The target is cytochrome c from a Deltaproteobacteria bacterium.

Target sequence: MASRRRVAPALAAPLALLAACGSGAAGPGTGSGTDVARGKGIYETRCAPCHGIGGGGDGPAAAAIEPKPRNFRDPAFWNGRTREQLRLAVEQGEPGTLMAPFEGTLSPAEIDDVVSYLQSFRPAAS

Starting binder sequence: QSFRDAVKRLGRGFEKHSHATQMRILQILQQGFIAPITELERKAEALRNKPGRSKADEEEEAKLRRLAQGNKEPLQQLQDLEAALNA

A model of the two together, with the target as the first chain:
């Protein structure tokens, strides 16, 4: 019934580059520097089982983990935490916990992409 | 050495779940270690077989194998728990 078809994708939203990391699944990013669409894909495959698709610390495995996986939507998580600290946590994991290190399995660029994607969960300035 | 530490991280919430839910959680957690082990060992093997392998390639291979090994102990702890719950 409602098939508005042309308004969103094909309208050549002139500057959308068509390539917004939204609908297409496969954004046209090159992978050099920061590629947030690649970071999203990695996050959903590797991190979301514990941290949740929405970043709320509520993934399928979180129900039994104590302390709960970090909630990236919590403003307190971001207080005083630098990008480099996030990068290091992804690279090395959290010793003594069930968060596995990603060093060697993700390239430095892929880790940067994931960390950039995590910023999308950060609450707007309050 | 931290079989008990891995088990403690599952906490009291884990014990309250049904057997089926416990198995699903353990499988998700195990995959978090199996996938890196597989990838790290694949990359290390590629470097081992690289034509013209440099000293840096040798060092990277050794690092990747060490990282893979670090994931095997937690994986074994989870597998032992799974086996105990199925016994």
């Amino acid at each position: 019934m409602a098939s508005r078809r042309r308004v969103a994708p094909a309208l050549a939203a002139p500057l959308a580059l068509l390539a917004a990391c939204g609908s297409g699944a496969a954004g046209p990013g090159t992978g050099s520097g920061t590629d947030v669409a690649r970071g999203k894909g990695i996050y959903e495959t590797r991190c979301a089982p514990c941290h949740g698709i929405g970043g709320g610390g509520d993934g399928p495995a979180a129900a039994a983990i104590e302390p709960k996986p970090r909630n990236f939507r919590d403003p307190a998580f971001w207080n005083g935490r630098t990008r480099e600290q996030l990068r290091l946590a992804v690279e090395q994991g959290e010793p003594g916990t069930l968060m596995a290190p990603f060093e060697g399995t993700l390239s430095p660029a892929e880790i940067d992409d994931v960390v950039s994607y995590l910023q999308s969960f950060r609450p707007a300035a309050s | 050495q931290s079989f008990r530490d891995a088990v403690k991280r599952l906490g009291r919430g884990f014990e309250k779940h049904s057997h089926a839910t416990q198995m699903r959680i353990l499988q998700i957690l195990q995959q978090g270690f199996i996938a890196p082990i597989t990838e790290l060992e694949r990359k290390a093997e590629a470097l081992r077989n690289k034509p013209g392998r440099s000293k840096a390639d040798e060092e990277e291979e050794a690092k990747l194998r060490r990282l893979a090994q670090g994931n095997k102990e937690p994986l074994q702890q989870l597998q032992d728990l799974e086996a105990a719950l199925n016994a």

All structures and binding effects described here are predicted by computer, not measured in a laboratory.

What happens when the starting binder, the initial baseline, receives Arg9Lys and Leu10Ala in helix 1 and Glu39Trp in helix 2?

Prediction: The candidate is expected to be a weaker binder. Neither it nor the baseline has a reliable modelled position on the target, so contacts cannot explain the difference.

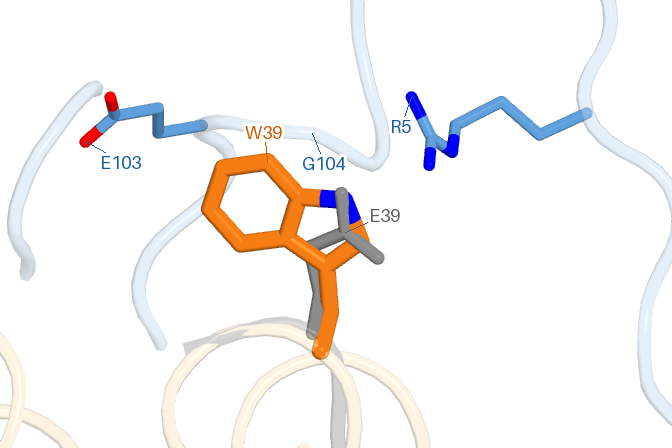
Glu39Trp near target Arg5, Glu103 and Gly104, with the old side chain gray, the new one orange and target residues blue. The close-ups each come from a single predicted structure, whose polar contacts are dashed; the discussion ignores those that don't recur across predictions.

How does the baseline respond to Pro36Leu in helix 2 with Lys63Arg and Leu64Arg in helix 3?

Prediction: Predicted affinity is lower. Leucine generally suits a helix better than proline, but this combination still docks uncertainly and is dropped.

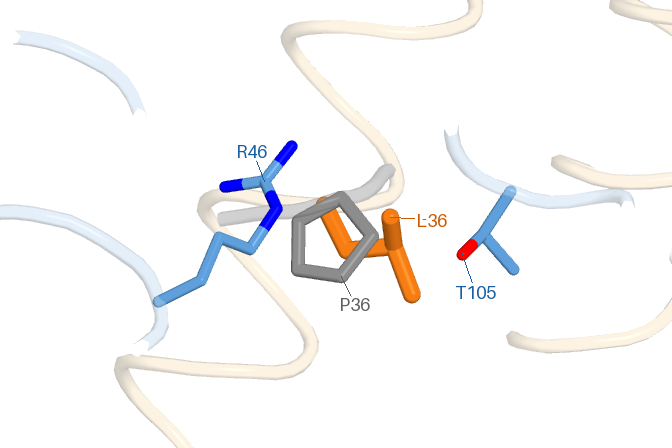
Pro36Leu near target Arg46 and Thr105.

What about Ala6Met and Arg9Asn in helix 1 with Leu67His in helix 3?

Prediction: These mutations are expected to reduce affinity. Position 6 grows, position 9 loses its charge and position 67 becomes more polar, but no dependable interface shows which matters.

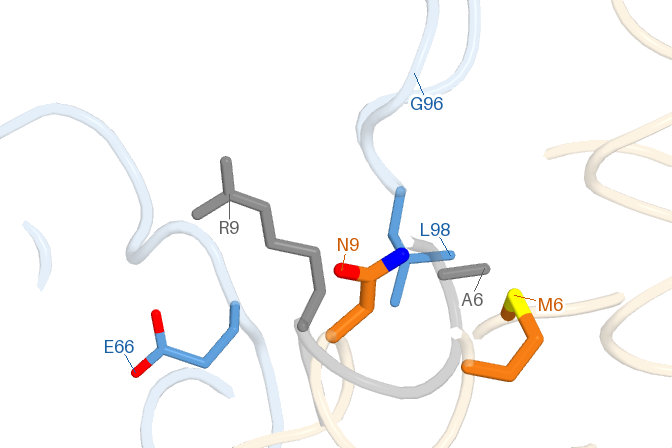
Arg9Asn and Ala6Met near target Glu66, Gly96 and Leu98.

What does Leu67Val in helix 3 do alone?

Prediction: It is predicted to diminish binding. Valine is shorter and less suited to helices than leucine, a possible cause that the uncertain docking cannot confirm.

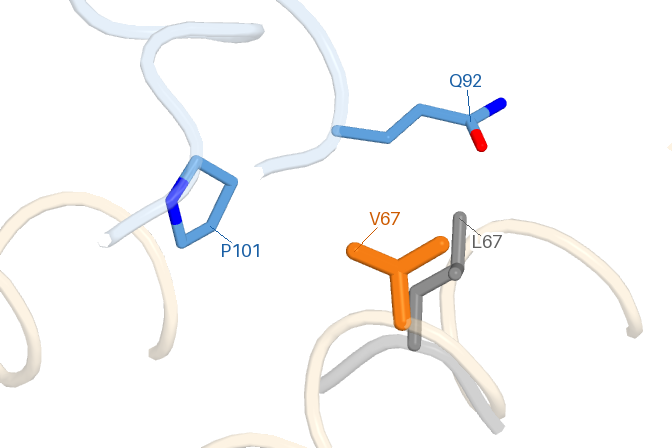
Leu67Val near target Gln92 and Pro101.

How does Phe33Glu in helix 2 affect the baseline?

Prediction: Predicted affinity is lower. An aromatic ring gives way to a negative charge, with no trustworthy contacts before or after to interpret.

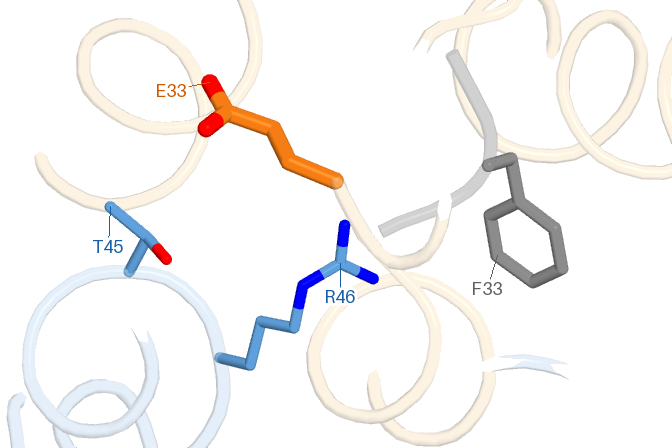
Phe33Glu near target Thr45 and Arg46.

What follows from Ile28Leu in helix 2?

Prediction: Predicted affinity is about the same. The side chains differ only in branching and docking stays unresolved, so the starting design remains the baseline.

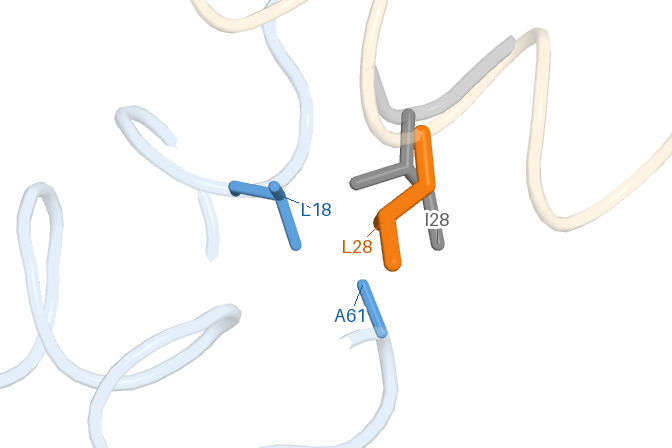
Ile28Leu near target Leu18 and Ala61.

What happens with Glu15Lys in helix 1, Pro36Asn in helix 2 and Asn71His in helix 3?

Prediction: The candidate is expected to be a much stronger binder, and a well-defined complex appears. Asn36 hydrogen-bonds to target Arg46 and rests against target Phe102, while His71 lies against target Pro101. Lys15 makes no consistent contact. Replacing proline may steady helix 2 while adding a polar group, and histidine offers a flat face to a proline ring, but the mutations' contributions cannot be separated. All three enter the baseline.

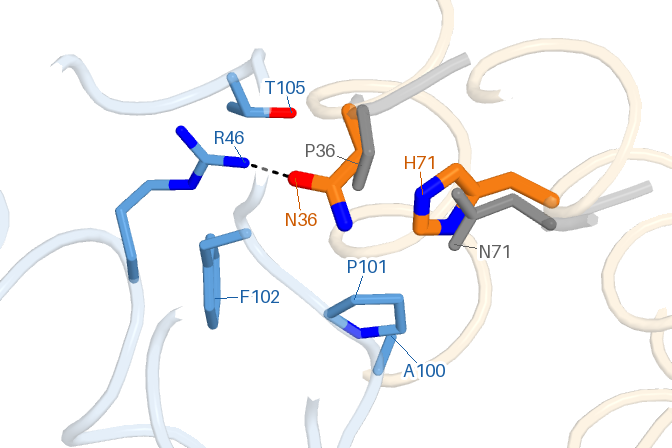
Pro36Asn and Asn71His near target Arg46, Ala100, Pro101, Phe102 and Thr105.

What is the effect of adding Asp5Glu in helix 1 with Phe33Glu and Ala35Asp in helix 2?

Prediction: Predicted affinity is higher, and all three are kept. The contacts do not clearly say why. Position 5 stays off the target, position 35 still only grazes target Arg46, and Glu33 merely brushes target Ala100, against which phenylalanine had packed.

Elsewhere, binder Asn36 trades its hydrogen bond to target Arg46 for a hydrogen bond and packing with target Thr105. Binder Phe3 leaves target Pro101, and Arg9 loses a bond between its backbone and that of target Glu66. Phe33Glu alone lowered predicted affinity earlier, so either its effect depends on context or its companions outweigh it.

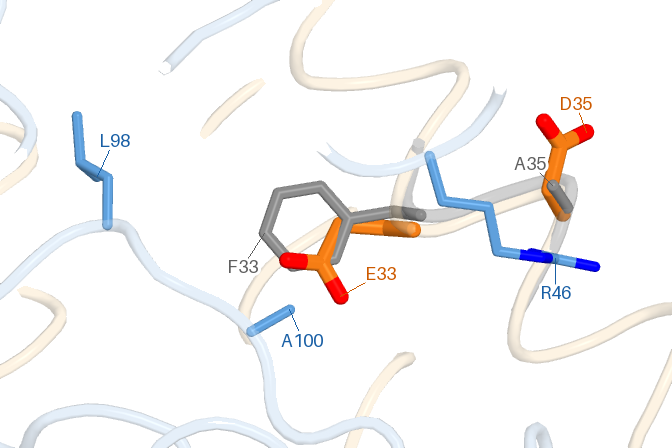
Phe33Glu and Ala35Asp near target Arg46, Leu98 and Ala100.

How does the baseline fare with Ala6Gly in helix 1, His17Leu in the following loop and Asn49Lys in helix 2?

Prediction: The combination is expected to reduce affinity. Ala6 fits against target Thr97 and Leu98, whereas glycine, lacking the methyl group, makes no lasting contact. His17 packs against target Ala63, but leucine only skims Ala64. Position 49 stays clear of the target. Binder Leu10 and Ile28 also lose target Leu98 and Ala61, respectively, suggesting a generally looser fit.

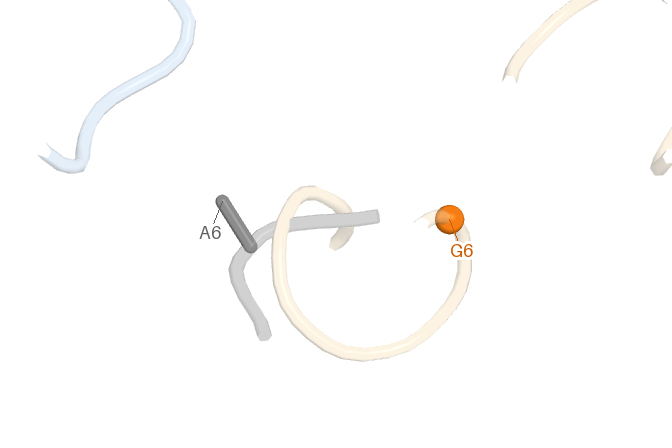
Ala6Gly, with no target residue close enough to be drawn.

What about Arg9Ile in helix 1, His17Lys in the loop and Leu29Phe in helix 2?

Prediction: Predicted affinity is far lower. Arg9 donates hydrogen bonds to the backbone of target Glu66 and Gly96; isoleucine cannot, and leans on target Leu98 instead. Lys17 keeps only a faint touch on target Ala63. Phe29 presses against target Cys50, Ala61, Ile65 and Leu98, which leucine only grazed, while binder Ile25 loses Ala61. The added hydrophobic contact apparently does not make up for the losses.

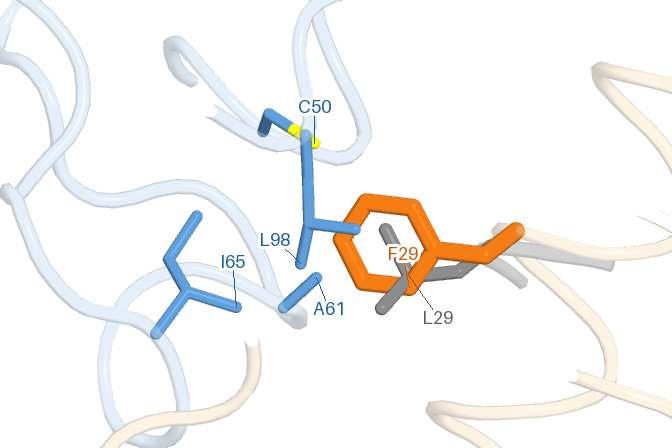
Leu29Phe near target Cys50, Ala61, Ile65 and Leu98.

What results from Arg9Glu, Leu40Arg and Leu67Phe, one in each helix?

Prediction: The candidate is expected to be a much weaker binder and no longer docks reliably. Glutamate cannot donate Arg9's hydrogen bonds and may repel target Glu66. In the baseline, Leu40 covers target Gly104 and Thr105, and Leu67 lies along target Glu103. A charge or a rigid ring may fit these places poorly.

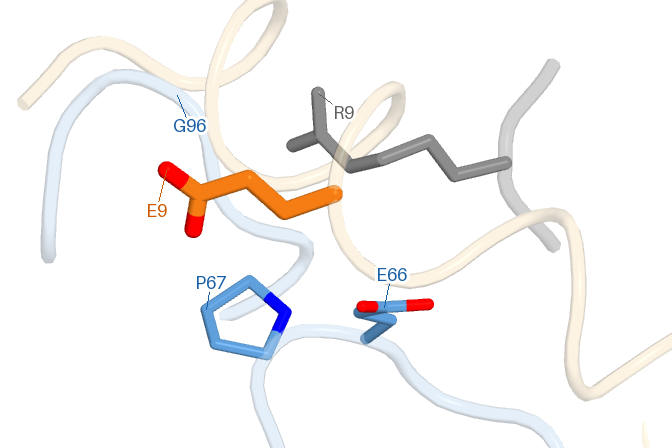
Arg9Glu near target Glu66, Pro67 and Gly96.

How do Phe3Leu in helix 1, Leu40Ile in helix 2 and Leu67Glu in helix 3 compare with the baseline?

Prediction: They are predicted to diminish binding sharply, leaving the complex undefined. The candidate removes the Phe3 ring that meets target Leu98, reshapes the side chain over target Gly104 and Thr105, and puts an acid where leucine met target Glu103. Charge repulsion is plausible, though not tested alone.

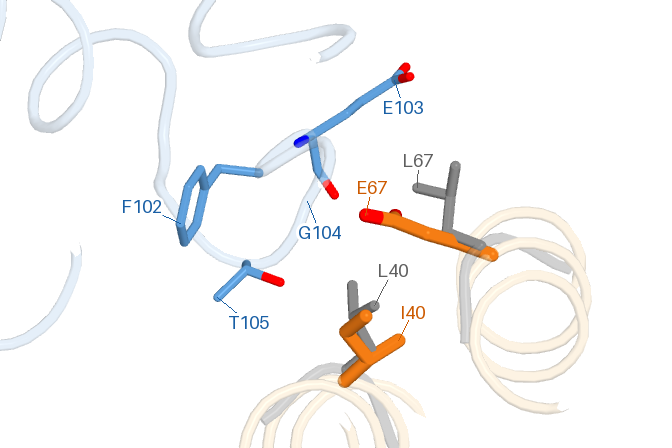
Leu40Ile and Leu67Glu near target Phe102, Glu103, Gly104 and Thr105.

What does Pro74Arg in helix 3 do?

Prediction: It is expected to enhance affinity and joins the baseline. Proline makes no consistent target contact, whereas arginine hydrogen-bonds to the backbone of target Leu98 and packs against Ala100. Binder His71 gains a hydrogen bond to the backbone of target Pro101, and His17 gains contact with target Ala64. A long hydrogen-bond donor seems well suited to this loop's carbonyl oxygens, and removing proline may also help the helix.

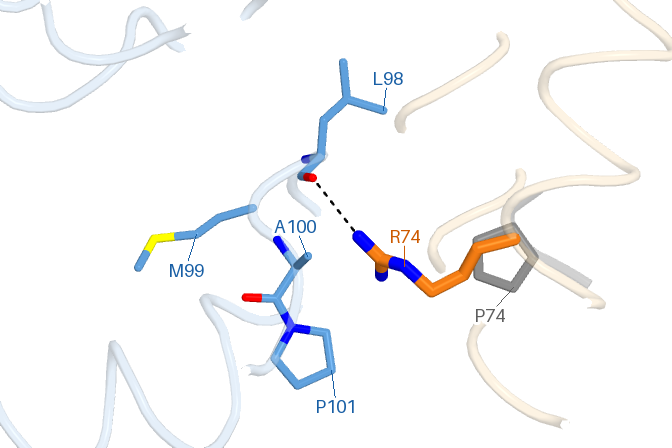
Pro74Arg near target Leu98, Met99, Ala100 and Pro101.

What happens with Leu10Arg in helix 1, Asn36Glu in helix 2 and His71Asn in helix 3?

Prediction: Predicted affinity falls a long way, and docking becomes uncertain. Leu10 sits on target Ala64, Ile65 and Leu98, a hydrophobic patch unlikely to welcome a charge. The candidate also replaces Asn36, which engages target Phe102 and Thr105, and His71, which holds target Pro101. Any of these changes could be responsible.

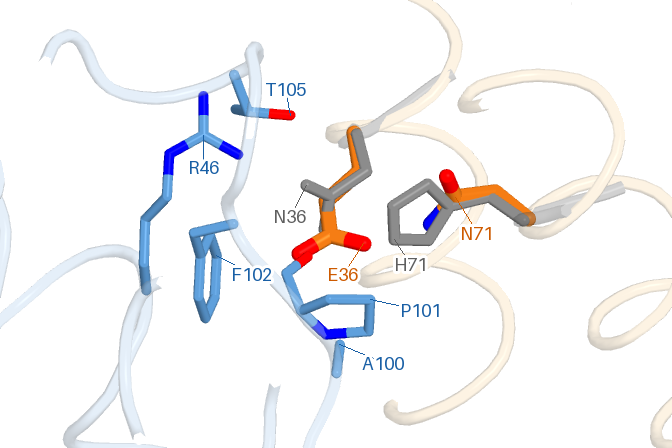
Asn36Glu and His71Asn near target Arg46, Ala100, Pro101, Phe102 and Thr105.

What is the effect of Gln1Ile at the amino terminus with Glu33Arg and Leu40Ala in helix 2?

Prediction: This candidate is expected to be a far weaker binder, with no dependable placement. In the baseline, Gln1 touches target Gly96, Glu33 brushes target Ala100 and Leu40 covers target Gly104. Alanine may be too short to cover that glycine, though the charge reversal or the terminal change could also contribute.

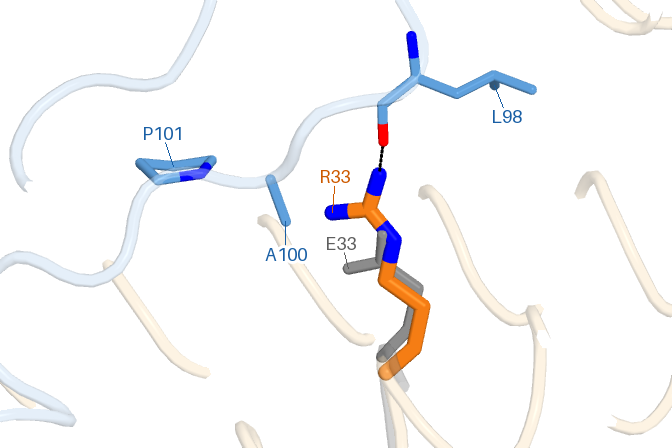
Glu33Arg near target Leu98, Ala100 and Pro101.

How about Ala6Gly in helix 1, His17Lys in the loop and Ala87Gln at the carboxyl terminus?

Prediction: These are expected to reduce affinity greatly. Gly6 only skims target Gly96, Thr97 and Leu98, losing alanine's close fit. Lys17 keeps target Ala63 but not Ala64, and position 87 stays off the target. Binder Leu10 also loses Ala64, and Arg9 now rests against target Glu66 without bonding to its backbone. Glycine may loosen helix 1, although both candidates carrying it also change His17.

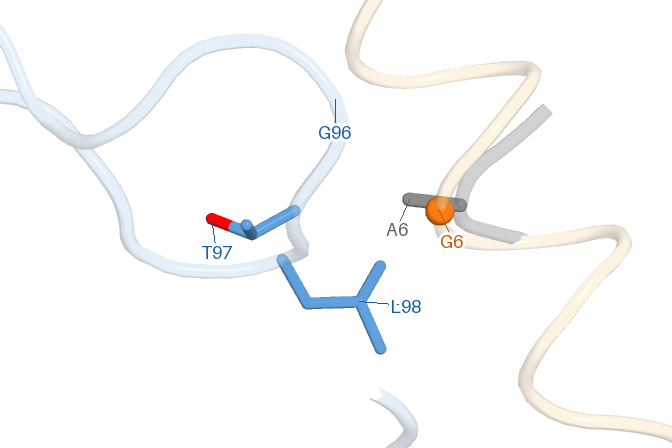
Ala6Gly near target Gly96, Thr97 and Leu98.

What does Ile25Trp in helix 2 do?

Prediction: Predicted affinity is lower. Isoleucine contacts target Ala61, while tryptophan spreads over target Pro60, Ala61, Ala63 and Ala64 and hydrogen-bonds to the Pro60 backbone. However, binder His17 loses Ala63 and Ala64, and Ile28 loses Ala61. The large ring seems to gain its contacts by displacing its neighbors.

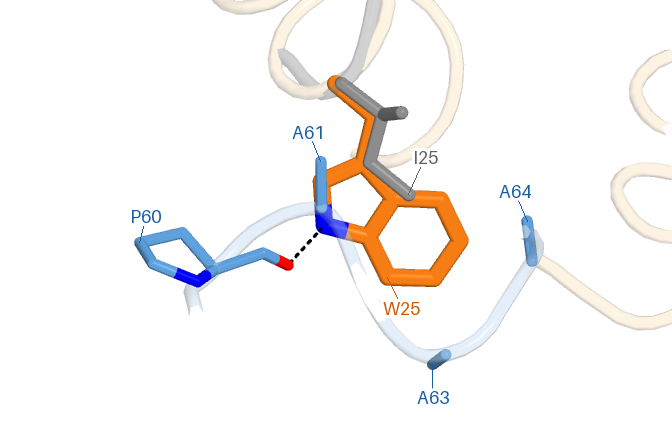
Ile25Trp near target Pro60, Ala61, Ala63 and Ala64.

What follows from Gly13Glu and Phe14Leu in helix 1 with Arg74His in helix 3?

Prediction: Predicted affinity is essentially unchanged, and the baseline stays. Glycine only grazed target Ala64; Glu13 packs against both Ala64 and Glu66, though this brings like charges together. Leu14 preserves phenylalanine's contact with Ala64. His74 gives up arginine's hold on target Leu98 and Ala100 and just brushes Pro101, while binder His17 loses target Ala63 and Ala64. Better packing or helix stability at position 13 might offset these losses, but the contacts do not settle it.

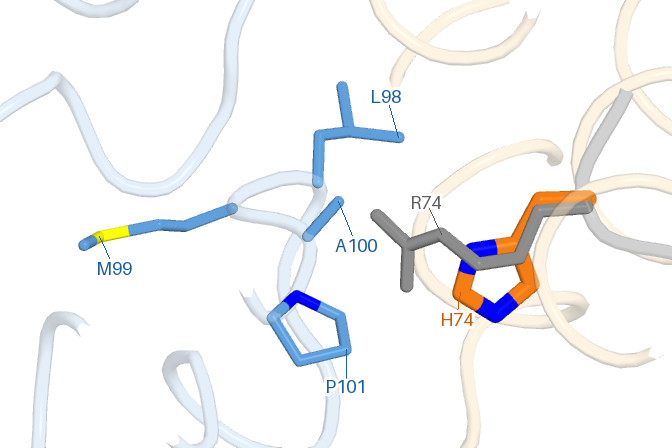
Arg74His near target Leu98, Met99, Ala100 and Pro101.

What does Arg74Gln in helix 3 do alone?

Prediction: It is predicted to diminish binding greatly. The shorter, neutral glutamine loses both the hydrogen bond to target Leu98 and the packing on Ala100, and binder Arg9 loses its bond to the target Glu66 backbone. Since glutamine suits helices well, arginine's advantage probably involves its reach or charge, beyond simply replacing proline. The histidine candidate's other mutations may have masked a similar cost.

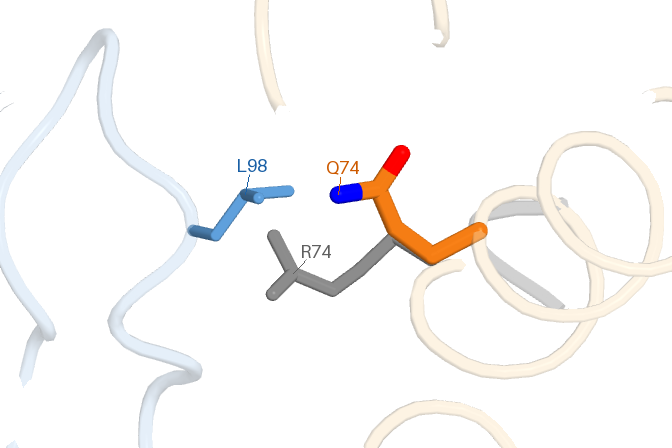
Arg74Gln near target Leu98.

The best design overall carries Asp5Glu, Glu15Lys, Phe33Glu, Ala35Asp, Pro36Asn, Asn71His and Pro74Arg. It has a confidently modelled interface and far higher predicted affinity than the start.

Final binder sequence: QSFREAVKRLGRGFKKHSHATQMRILQILQQGEIDNITELERKAEALRNKPGRSKADEEEEAKLRRLAQGHKERLQQLQDLEAALNA

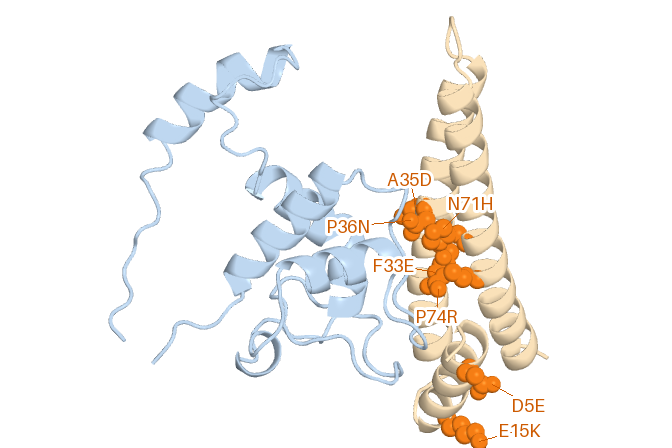
The final complex, with the target pale blue, the binder pale orange and side chains that differ from the start as orange spheres.

The predictions favor a binder that covers two target loops, Pro60 to Pro67 and Pro95 to Ser107, with hydrophobic side chains and hydrogen bonds to the target backbone. Binder Phe3, Ala6 and Leu10 gather around target Leu98, while Phe14, His17, Ile25 and Ile28 cover the stretch from target Pro60 to Ala64. Binder Leu40 and Leu64 rest on target Gly104, and Leu67 on Glu103.

Among polar residues, arginine at binder position 74 has the clearest support, reaching the target Leu98 backbone. The modelled interface also uses Arg9 for the backbone of target Glu66 and Gly96, Asn36 for Thr105 and His71 for Pro101, although these positions changed only in combinations. Binder Lys43, bonding to the backbone of target Gly104 and Thr105, and Lys63, forming a salt bridge with target Glu103, complete the network but were not varied once docking was defined.

The predictions argue against tryptophan at binder position 25 and glutamine at 74. More tentatively, they disfavor glycine at 6, replacing Arg9 or His17, and exchanging the leucines at 10, 40 and 67, particularly for charged residues. They favor side chains that reach the target while leaving their neighbors' contacts intact.